Mutations in an antibody Fv directed at a Bifidobacterium prophage methyltransferase

The target is the prophage L54a N-6-adenine-methyltransferase family protein from Bifidobacterium.

Target sequence: MGGGRTVFCNPPYGKAIAEWVRKCSAEASRKDTLVVMLLPARTDTRWFQQFILNRAEVRFLKGRLRFETNGIPGGPAPFPSMIVVMRTGER

Starting heavy and light chains, each numbered sequentially: VH: QVQLVQSGAEVKKPGSSVKVSCKASGYNFTYGALSWVRQAPGQGLEYLGYILPFFGTANYNDKFKGRVTITADKSTSTAYMELSSLRSEDTAVYYCARDTSQLGQPDTYVWGQGTMVTVSS VL: DVVMTQSPLSLPVTLGQPASISCRSSQSLLNEMDQIALYWFQQRPGQSPRRLIYKASNRDSGVPDRFSGSGSGTDFTLKISRVEAEDVGVYYCMQDVQSPDTFGQGTKLEIK

Backbone model:
Amino acid sequence: MGGGRTVFCNPPYGKAIAEWVRKCSAEASRKDTLVVMLLPARTDTRWFQQFILNRAEVRFLKGRLRFETNGIPGGPAPFPSMIVVMRTGER
Amino acid sequence: QVQLVQSGAEVKKPGSSVKVSCKASGYNFTYGALSWVRQAPGQGLEYLGYILPFFGTANYNDKFKGRVTITADKSTSTAYMELSSLRSEDTAVYYCARDTSQLGQPDTYVWGQGTMVTVSS
Amino acid sequence: DVVMTQSPLSLPVTLGQPASISCRSSQSLLNEMDQIALYWFQQRPGQSPRRLIYKASNRDSGVPDRFSGSGSGTDFTLKISRVEAEDVGVYYCMQDVQSPDTFGQGTKLEIK
């Protein structure tokens, strides 16, 4: 019964985002591990180029995420979003 | 709602250590950074460092490196800041704070109520 | 370390009049994702700080629209269009473009 583990990460997009991406990429290298991240769709960043481009499956989300609090809409996210699926698992 | 509730005030002697706790609720503690900031009486704000509880890794302001230790207990959703070799100039209110700037979530920033640490001989 | 310099340090304002607080950084606060890593906090007497503005110009939820932030590069401004009695306190700018996070010295706003 060798079921894999799926880890979902929605990291903050502040100063530590690159560390989150790096560490989640390393986690996805572990056997039977799938990491799914919700990230800013910033393809021009070093963390995207280093850990995601040509290494992970990317699905871009339509539109800008917008969240409501008590029925009052907040502003849209400052960038588009993407779902990144990291799997570099070994056999 | 997101809350950060800190441990109570402390009075310490020079040369000793203090450990302040910060219990989080209303969000998934393992996601995001939890920061520590202090404020001496009548003074401005000074950053100590942060922890990423998901990974258990901390990053420190070099000014305090060697004296400050930041840890987290994921099972109790509690972060800790320990300051050693206390001096009178370490007398301050110590705050924990959390940035909740996650995609698909409201962008908020939450502070704990503060913990007064008094260092006196 | 990025040095954050506020002016003025003391700001007496007549109730109902505008107020403006300047913050200057020793280097650009533009990060790799083209976000301006500049924040404004308000600390009312005896209270914890509260964030007002993030990424230079975005108001936090629940912050009155009389507060606005602007600026880019190294020069930033917090404006209050009509000062109210509840606005008394100390205002801090902060950067997180590079570790460690650093704060300005604070601007004490008082009603004269």

All structures and effects described here are computed, by comparing predicted interfaces, and none is measured.

1. The first step combines heavy Tyr31Thr and heavy Phe55Tyr. Tyr31, in CDR-H1, hydrogen bonds to the backbone of target Phe8 and rests against Cys9, while Phe55, in CDR-H2, lies on target Trp20 and Lys23. The resulting Fv is predicted to be a looser binder than the running best, here the starting design, and both mutations are dropped. No reliable binding geometry emerges. The cost could come from shortening residue 31, from adding a hydroxyl to a largely nonpolar contact, or from both.

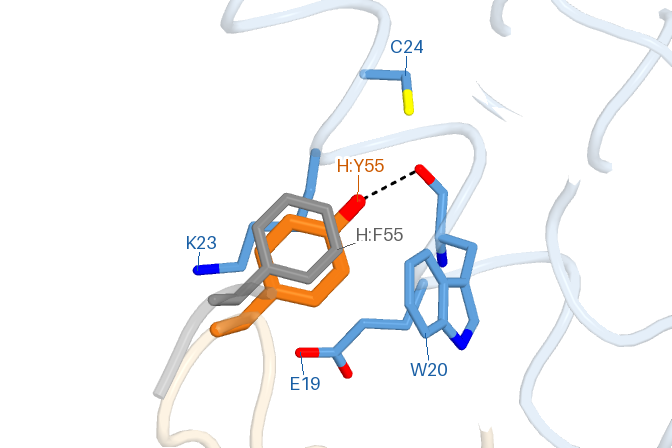
Heavy Phe55Tyr, with the old side chain in gray, the new one in orange, and target Glu19, Trp20, Lys23 and Cys24 in blue. Here and below, any dashes link polar atoms that lie close in one sampled model; a bond that most other predictions lack is treated as absent in the text.

2. Heavy Leu103Trp enlarges a CDR-H3 residue that sits among target Tyr13, Leu38, Leu39, Pro40 and Phe79, with its backbone hydrogen bonded to target Asn10. The modelled complex is likely looser than with the running best, so leucine stays. The variant cannot be placed with confidence, and the indole is probably too bulky for this hydrophobic pocket.

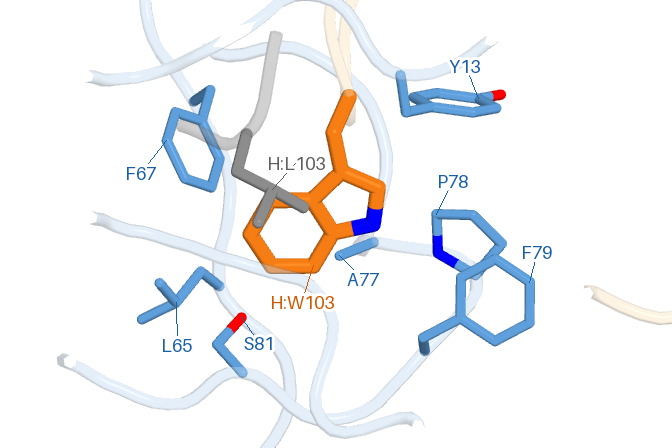
Heavy Leu103Trp with target Tyr13, Leu65, Phe67 and Phe79.

3. Heavy Thr57Ser removes a methyl group from a CDR-H2 residue that hydrogen bonds to target Glu19 and touches Lys23. In the computed complex, the variant binds about as favorably as the running best, and it is not adopted. Serine keeps the hydrogen bond but leaves target Lys23, while light Asp96 gains contact with target Lys15. The methyl group appears dispensable.

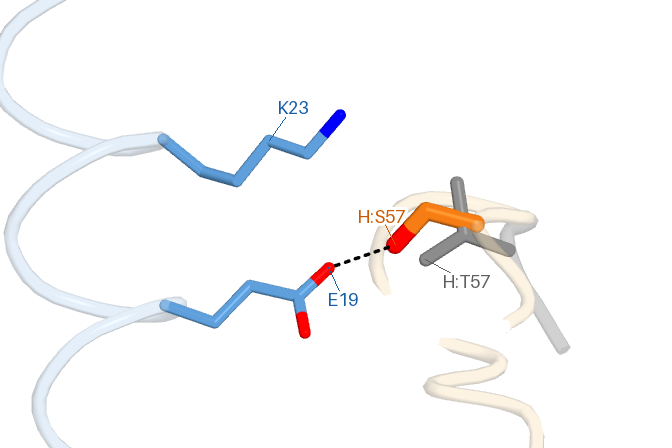
Heavy Thr57Ser with target Glu19 and Lys23.

4. Heavy Ser101Gly strips the side chain from a CDR-H3 residue that lies against target Tyr13 and shares a backbone-to-backbone hydrogen bond with it. Judged against the running best, the mutation is predicted to diminish binding, and it is discarded. The position of the Fv becomes uncertain. Glycine could in principle make the same bond, so lost packing or a more flexible loop is the likelier cause.

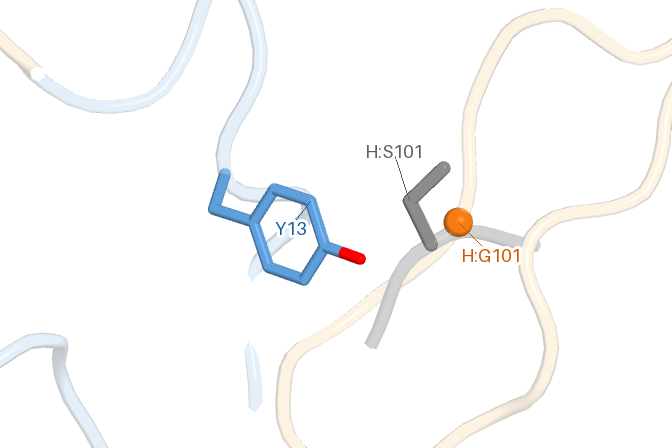
Heavy Ser101Gly with target Tyr13.

5. The next mutation is heavy Ala33Leu, in CDR-H1, where alanine only grazes target Pro12. The resulting Fv is predicted to be a tighter binder than the running best and takes its place. Leu33 lies against target Lys15, as does light Asp96. The longer side chain plausibly reaches the aliphatic stem of the lysine, which offers nonpolar surface despite its charged tip.

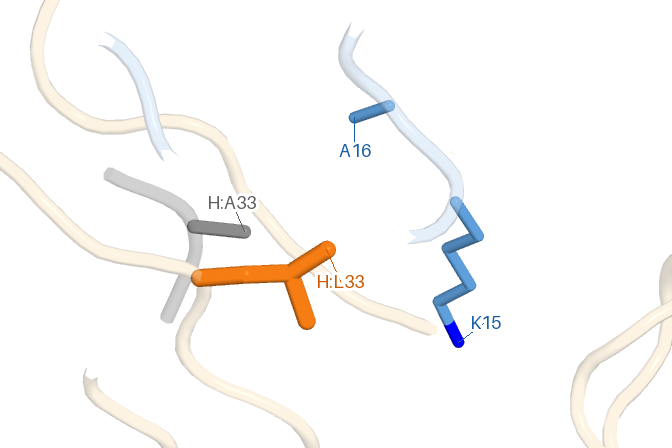
Heavy Ala33Leu with target Lys15 and Ala16.

6. This step pairs heavy Thr30Phe in CDR-H1 with light Glu32Gln in CDR-L1. Thr30 scarcely reaches target Trp20, whereas Glu32 touches target Thr45 and holds Arg46 through a salt bridge and a hydrogen bond to its backbone. The modelled complex is likely far looser than with the running best, and neither mutation is kept. No dependable structure is obtained. A neutral amide cannot form the salt bridge, although the added phenyl ring may also be responsible.

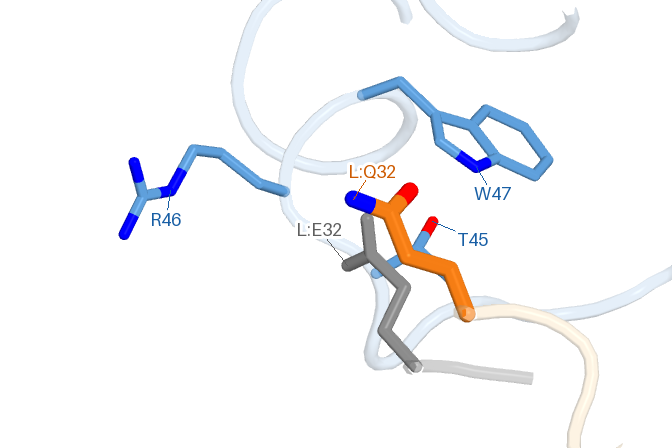
Light Glu32Gln with target Thr45, Arg46 and Trp47.

7. Heavy Gln102Trp replaces a CDR-H3 residue that hydrogen bonds to the backbone of target Asn10 and leans on Pro12. In the calculations, the variant binds far less favorably than the running best and is set aside. Its contacts cannot be assigned reliably, but a large, rigid indole is unlikely to reproduce the bond made by a slender amide.

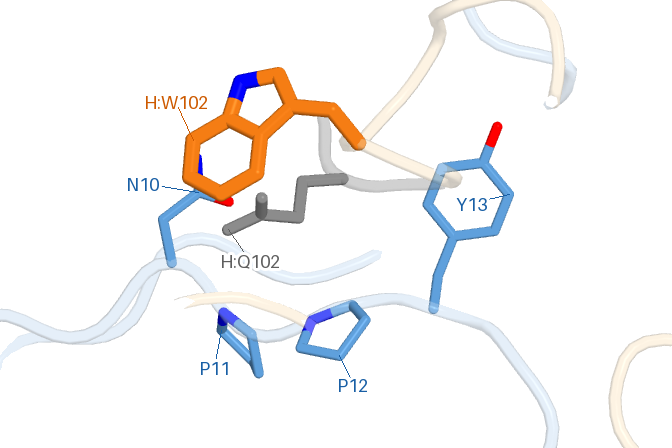
Heavy Gln102Trp, laid onto the pose of the earlier design, with target Asn10, Pro11, Pro12 and Tyr13.

8. Heavy Tyr31Thr is now combined with light Met33Tyr. Heavy Tyr31 still engages target Phe8 and Cys9, while light Met33, in CDR-L1, fits against target Pro40 and Arg42 and hydrogen bonds to the latter through its own backbone. Judged against the running best, the pair confers greatly diminished predicted binding and is rejected. The Fv finds no well-defined placement. An aromatic ring may fit poorly where flexible methionine lies, but neither mutation is tested alone.

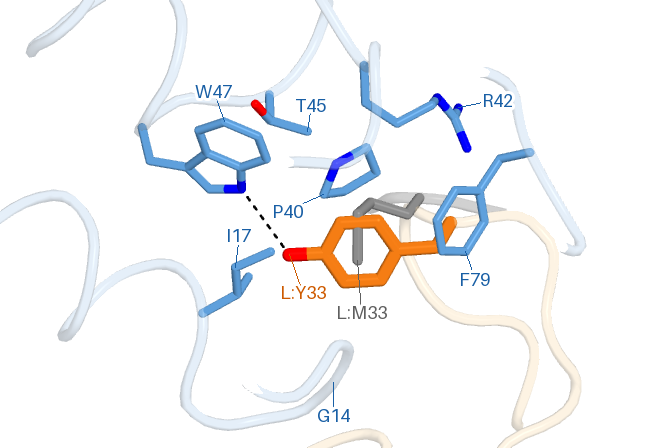
Light Met33Tyr with target Ile17, Pro40, Arg42 and Thr45.

9. Heavy Tyr31Val is evaluated by itself, removing the ring that touches target Cys9 and the hydrogen bond to the Phe8 backbone. The resulting Fv is expected to be about as tight a binder as the running best, which is retained. Valine merely brushes target Asn10, and light Met33 gains contact with target Thr45. Tyrosine thus seems to bring little net benefit despite its contacts.

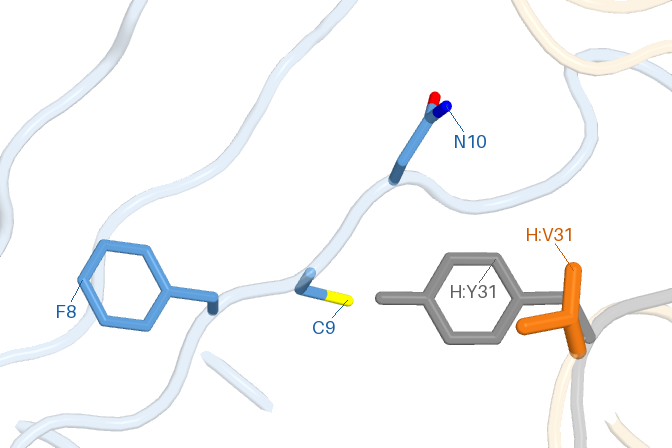
Heavy Tyr31Val with target Phe8, Cys9 and Asn10.

10. Light Glu32Tyr puts a neutral aromatic residue in place of the glutamate that touches target Thr45 and pairs with Arg46. The predicted complex is likely much looser than with the running best, so glutamate remains. The variant yields no trustworthy geometry. Both this step and step 6 remove the negative charge, which suggests that the salt bridge matters, though the bulk of tyrosine may add to the penalty.

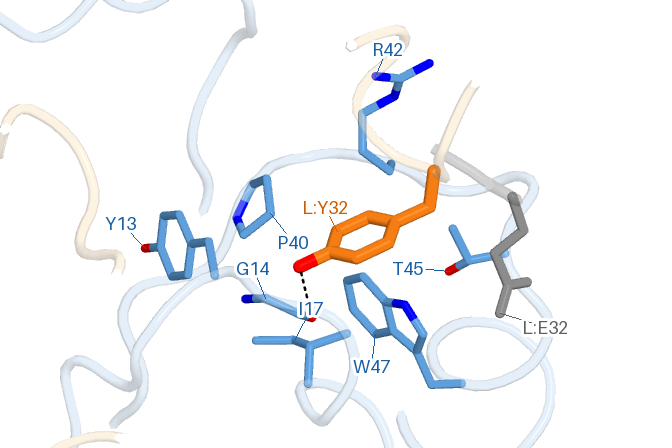
Light Glu32Tyr with target Tyr13, Pro40, Arg42, Thr45 and Trp47.

11. Heavy Tyr31Ala and heavy Thr57Ser are made together. In the running best, Tyr31 contacts target Phe8 and Cys9, and Thr57 touches target Lys23 but no longer bonds to Glu19. In the modelled complex, the variant binds more favorably than the running best, and both mutations are carried forward. Ser57 hydrogen bonds to target Glu19, Ala31 lightly touches target Asn10, Pro12 and Trp20, and light Met33 meets target Thr45. The regained bond and reduced crowding at position 31 may both help. Their shares are unclear, since Thr57Ser alone was neutral in an earlier background and Tyr31Ala is not tested separately.

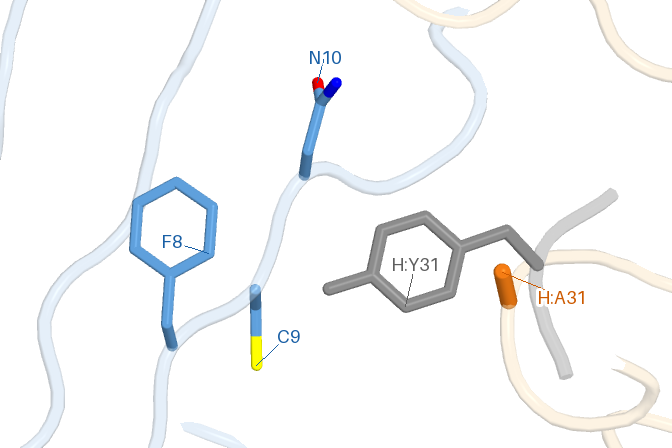
Heavy Tyr31Ala with target Phe8, Cys9 and Asn10.

12. Heavy Ser101Asp introduces a charge where serine adjoins target Tyr13 and bonds to its backbone. Judged against the running best, the mutation confers essentially no change in predicted binding and is not kept. Aspartate preserves both interactions. The backbone of light Glu32 gains a hydrogen bond to target Arg42, but packing is lost between that glutamate and target Arg46, and between heavy Leu103 and target Leu39 and Pro40. Taken with the glycine result, this suggests that having a side chain here matters more than its charge.

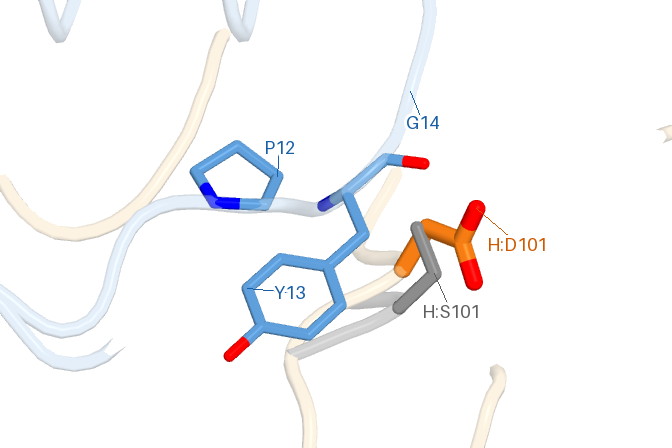
Heavy Ser101Asp with target Pro12, Tyr13 and Gly14.

13. Heavy Tyr50Gln alters a CDR-H2 residue that covers target Lys15 and Ala16 and at this stage also hydrogen bonds to Glu19. The resulting Fv is predicted to be a far looser binder than the running best, and tyrosine is retained. No convincing arrangement of the complex is found. Glutamine can form hydrogen bonds, but it presumably lacks the flat surface and reach to serve all three target residues.

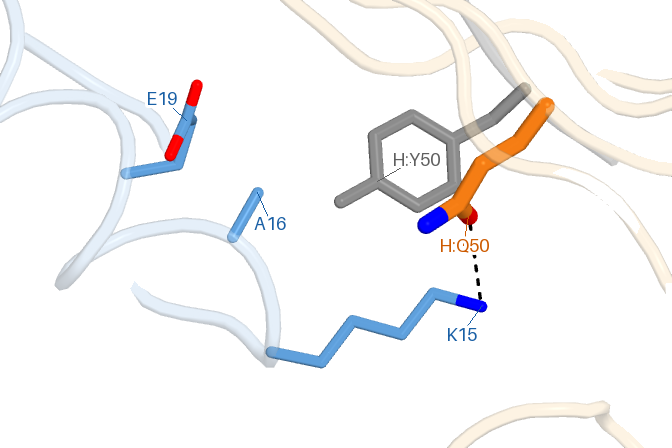
Heavy Tyr50Gln with target Lys15, Ala16 and Glu19.

14. Heavy Gly32Ala adds a methyl group in CDR-H1, where glycine makes only glancing contact with target Pro12 and Trp20. The computed complex is likely no different in tightness from that of the running best, so glycine stays. Alanine touches the same two residues just as faintly, and the methyl seems to be accommodated without adding useful packing.

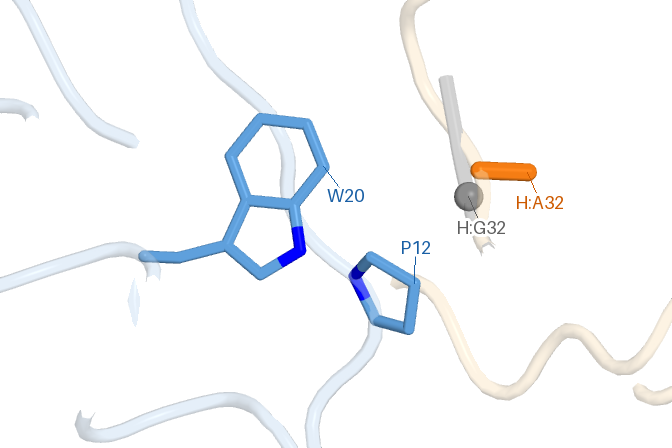
Heavy Gly32Ala with target Pro12 and Trp20.

15. Heavy Leu103Ile is paired with light Val97Leu. Leu103 occupies the hydrophobic pocket described in step 2, while Val97, in CDR-L3, has no persistent contact with the target. In the modelled complex, the variant binds about as favorably as the running best and is not taken up. Isoleucine keeps the contacts of leucine and adds target Leu65 and Ser81, but heavy Gln102 loses its packing against target Pro12. Light Leu97 remains unengaged. The pocket apparently accepts either aliphatic isomer, and extra contacts need not improve a design.

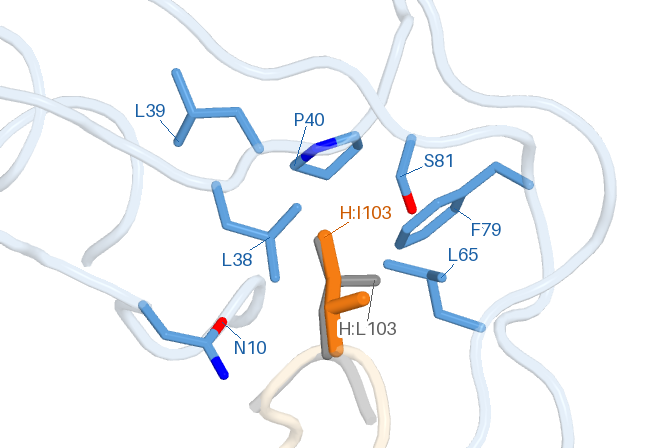
Heavy Leu103Ile with target Asn10, Leu38, Leu39, Pro40, Leu65, Phe79 and Ser81.

16. Light Asp34Glu lengthens a CDR-L1 residue that forms a salt bridge with target Arg42 while lying near the like charge of target Asp44. Judged against the running best, it confers no appreciable change in expected binding, and aspartate is kept. Glutamate maintains the bridge and avoids the neighboring acid, while light Met33 loses contact with target Thr45. Any relief of repulsion is probably small or offset.

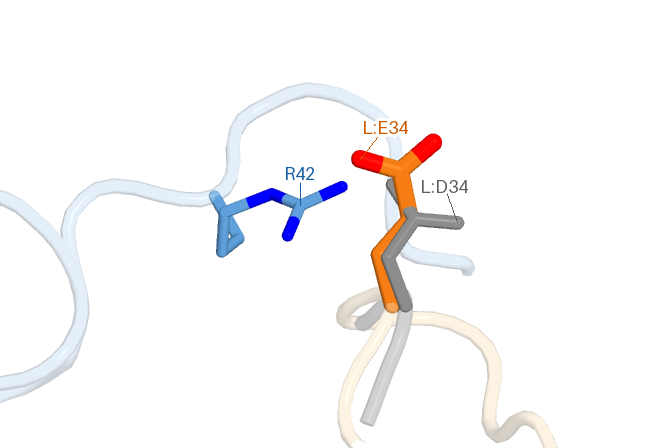
Light Asp34Glu with target Arg42.

17. Heavy Gln102Tyr returns to the glutamine that bonds to the backbone of target Asn10 and rests on Pro12. The resulting Fv is predicted to be a looser binder than the running best and is dropped. Tyrosine still meets the proline but makes no such bond. Heavy Ser101 loses its packing against target Tyr13, and heavy Leu103 loses its bond to target Asn10 and its contact with Leu39, though it gains Phe67. As may be true of tryptophan, the ring seems both to forfeit a hydrogen bond and to unsettle the loop.

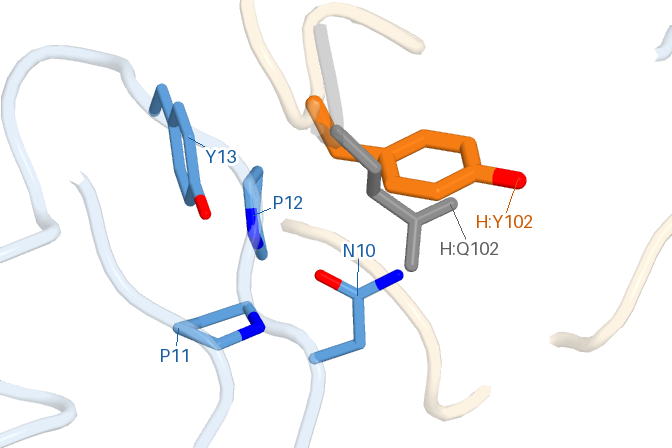
Heavy Gln102Tyr with target Asn10, Pro11, Pro12 and Tyr13.

18. Heavy Ala31Gln extends a side chain that only skims target Asn10, Pro12 and Trp20. The modelled complex is likely tighter than with the running best, and the mutation is adopted. Gln31 hydrogen bonds to the backbones of target Phe8 and Asn10 and lies against Cys9 and Trp20, while light Met33 parts from target Thr45. A flexible amide can probably satisfy backbone groups that alanine and valine cannot reach and that tyrosine engages only in part.

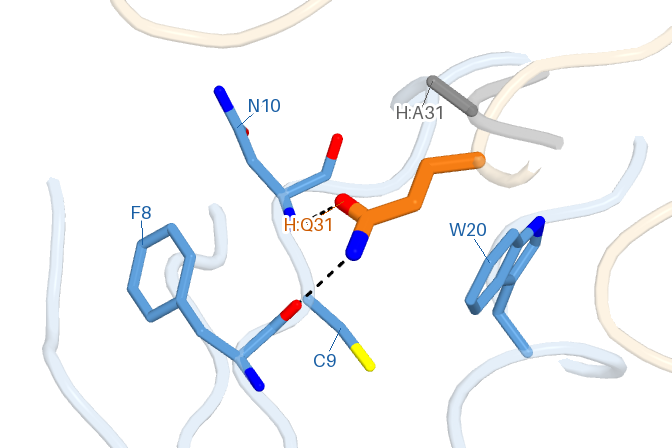
Heavy Ala31Gln with target Phe8, Cys9, Asn10 and Trp20.

The design from step 18 is the best overall. It differs from the start by heavy Tyr31Gln, Ala33Leu and Thr57Ser, and it is predicted to bind far better.

Final sequences: VH: QVQLVQSGAEVKKPGSSVKVSCKASGYNFTQGLLSWVRQAPGQGLEYLGYILPFFGSANYNDKFKGRVTITADKSTSTAYMELSSLRSEDTAVYYCARDTSQLGQPDTYVWGQGTMVTVSS VL: DVVMTQSPLSLPVTLGQPASISCRSSQSLLNEMDQIALYWFQQRPGQSPRRLIYKASNRDSGVPDRFSGSGSGTDFTLKISRVEAEDVGVYYCMQDVQSPDTFGQGTKLEIK

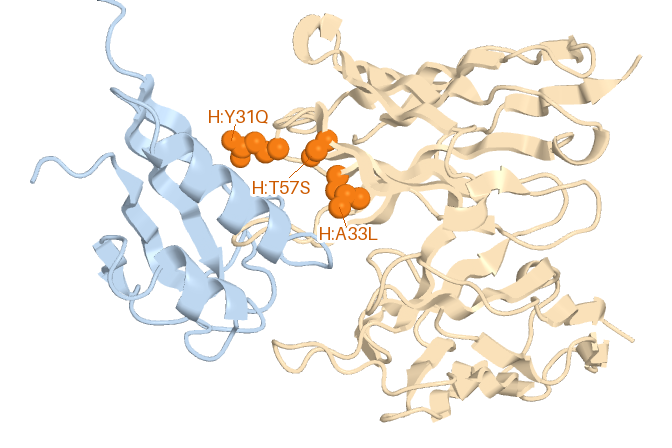
The whole final complex, with the target in pale blue, the binder in pale orange and the side chains that differ from the start as orange spheres.

Against this target, the predictions favor a binder that hydrogen bonds to the backbone between target Phe8 and Tyr13. Glutamine is the preferred residue among those tried at heavy positions 31 and 102, and serine or aspartate supports the backbone pairing at heavy 101. Heavy 103 calls for leucine or isoleucine in the pocket around target Leu38, Pro40 and Phe79. Along target Lys15 to Lys23, the favored heavy residues are Leu33, Tyr50 and a small hydroxyl-bearing residue at 57, with Leu52, Phe54 and Phe55 covering target Trp20. The light chain supplies complementary charge, with Glu32 facing target Arg46, either acid at 34 facing target Arg42, and the unvaried Asp101 facing target Lys15.

The predictions disfavor aromatic residues at heavy 102, tryptophan at heavy 103, glycine at heavy 101, glutamine at heavy 50 and loss of the glutamate at light 32. Heavy Thr30Phe, Tyr31Thr and Phe55Tyr and light Met33Tyr appear only in unfavorable pairs, so the case against each is less certain.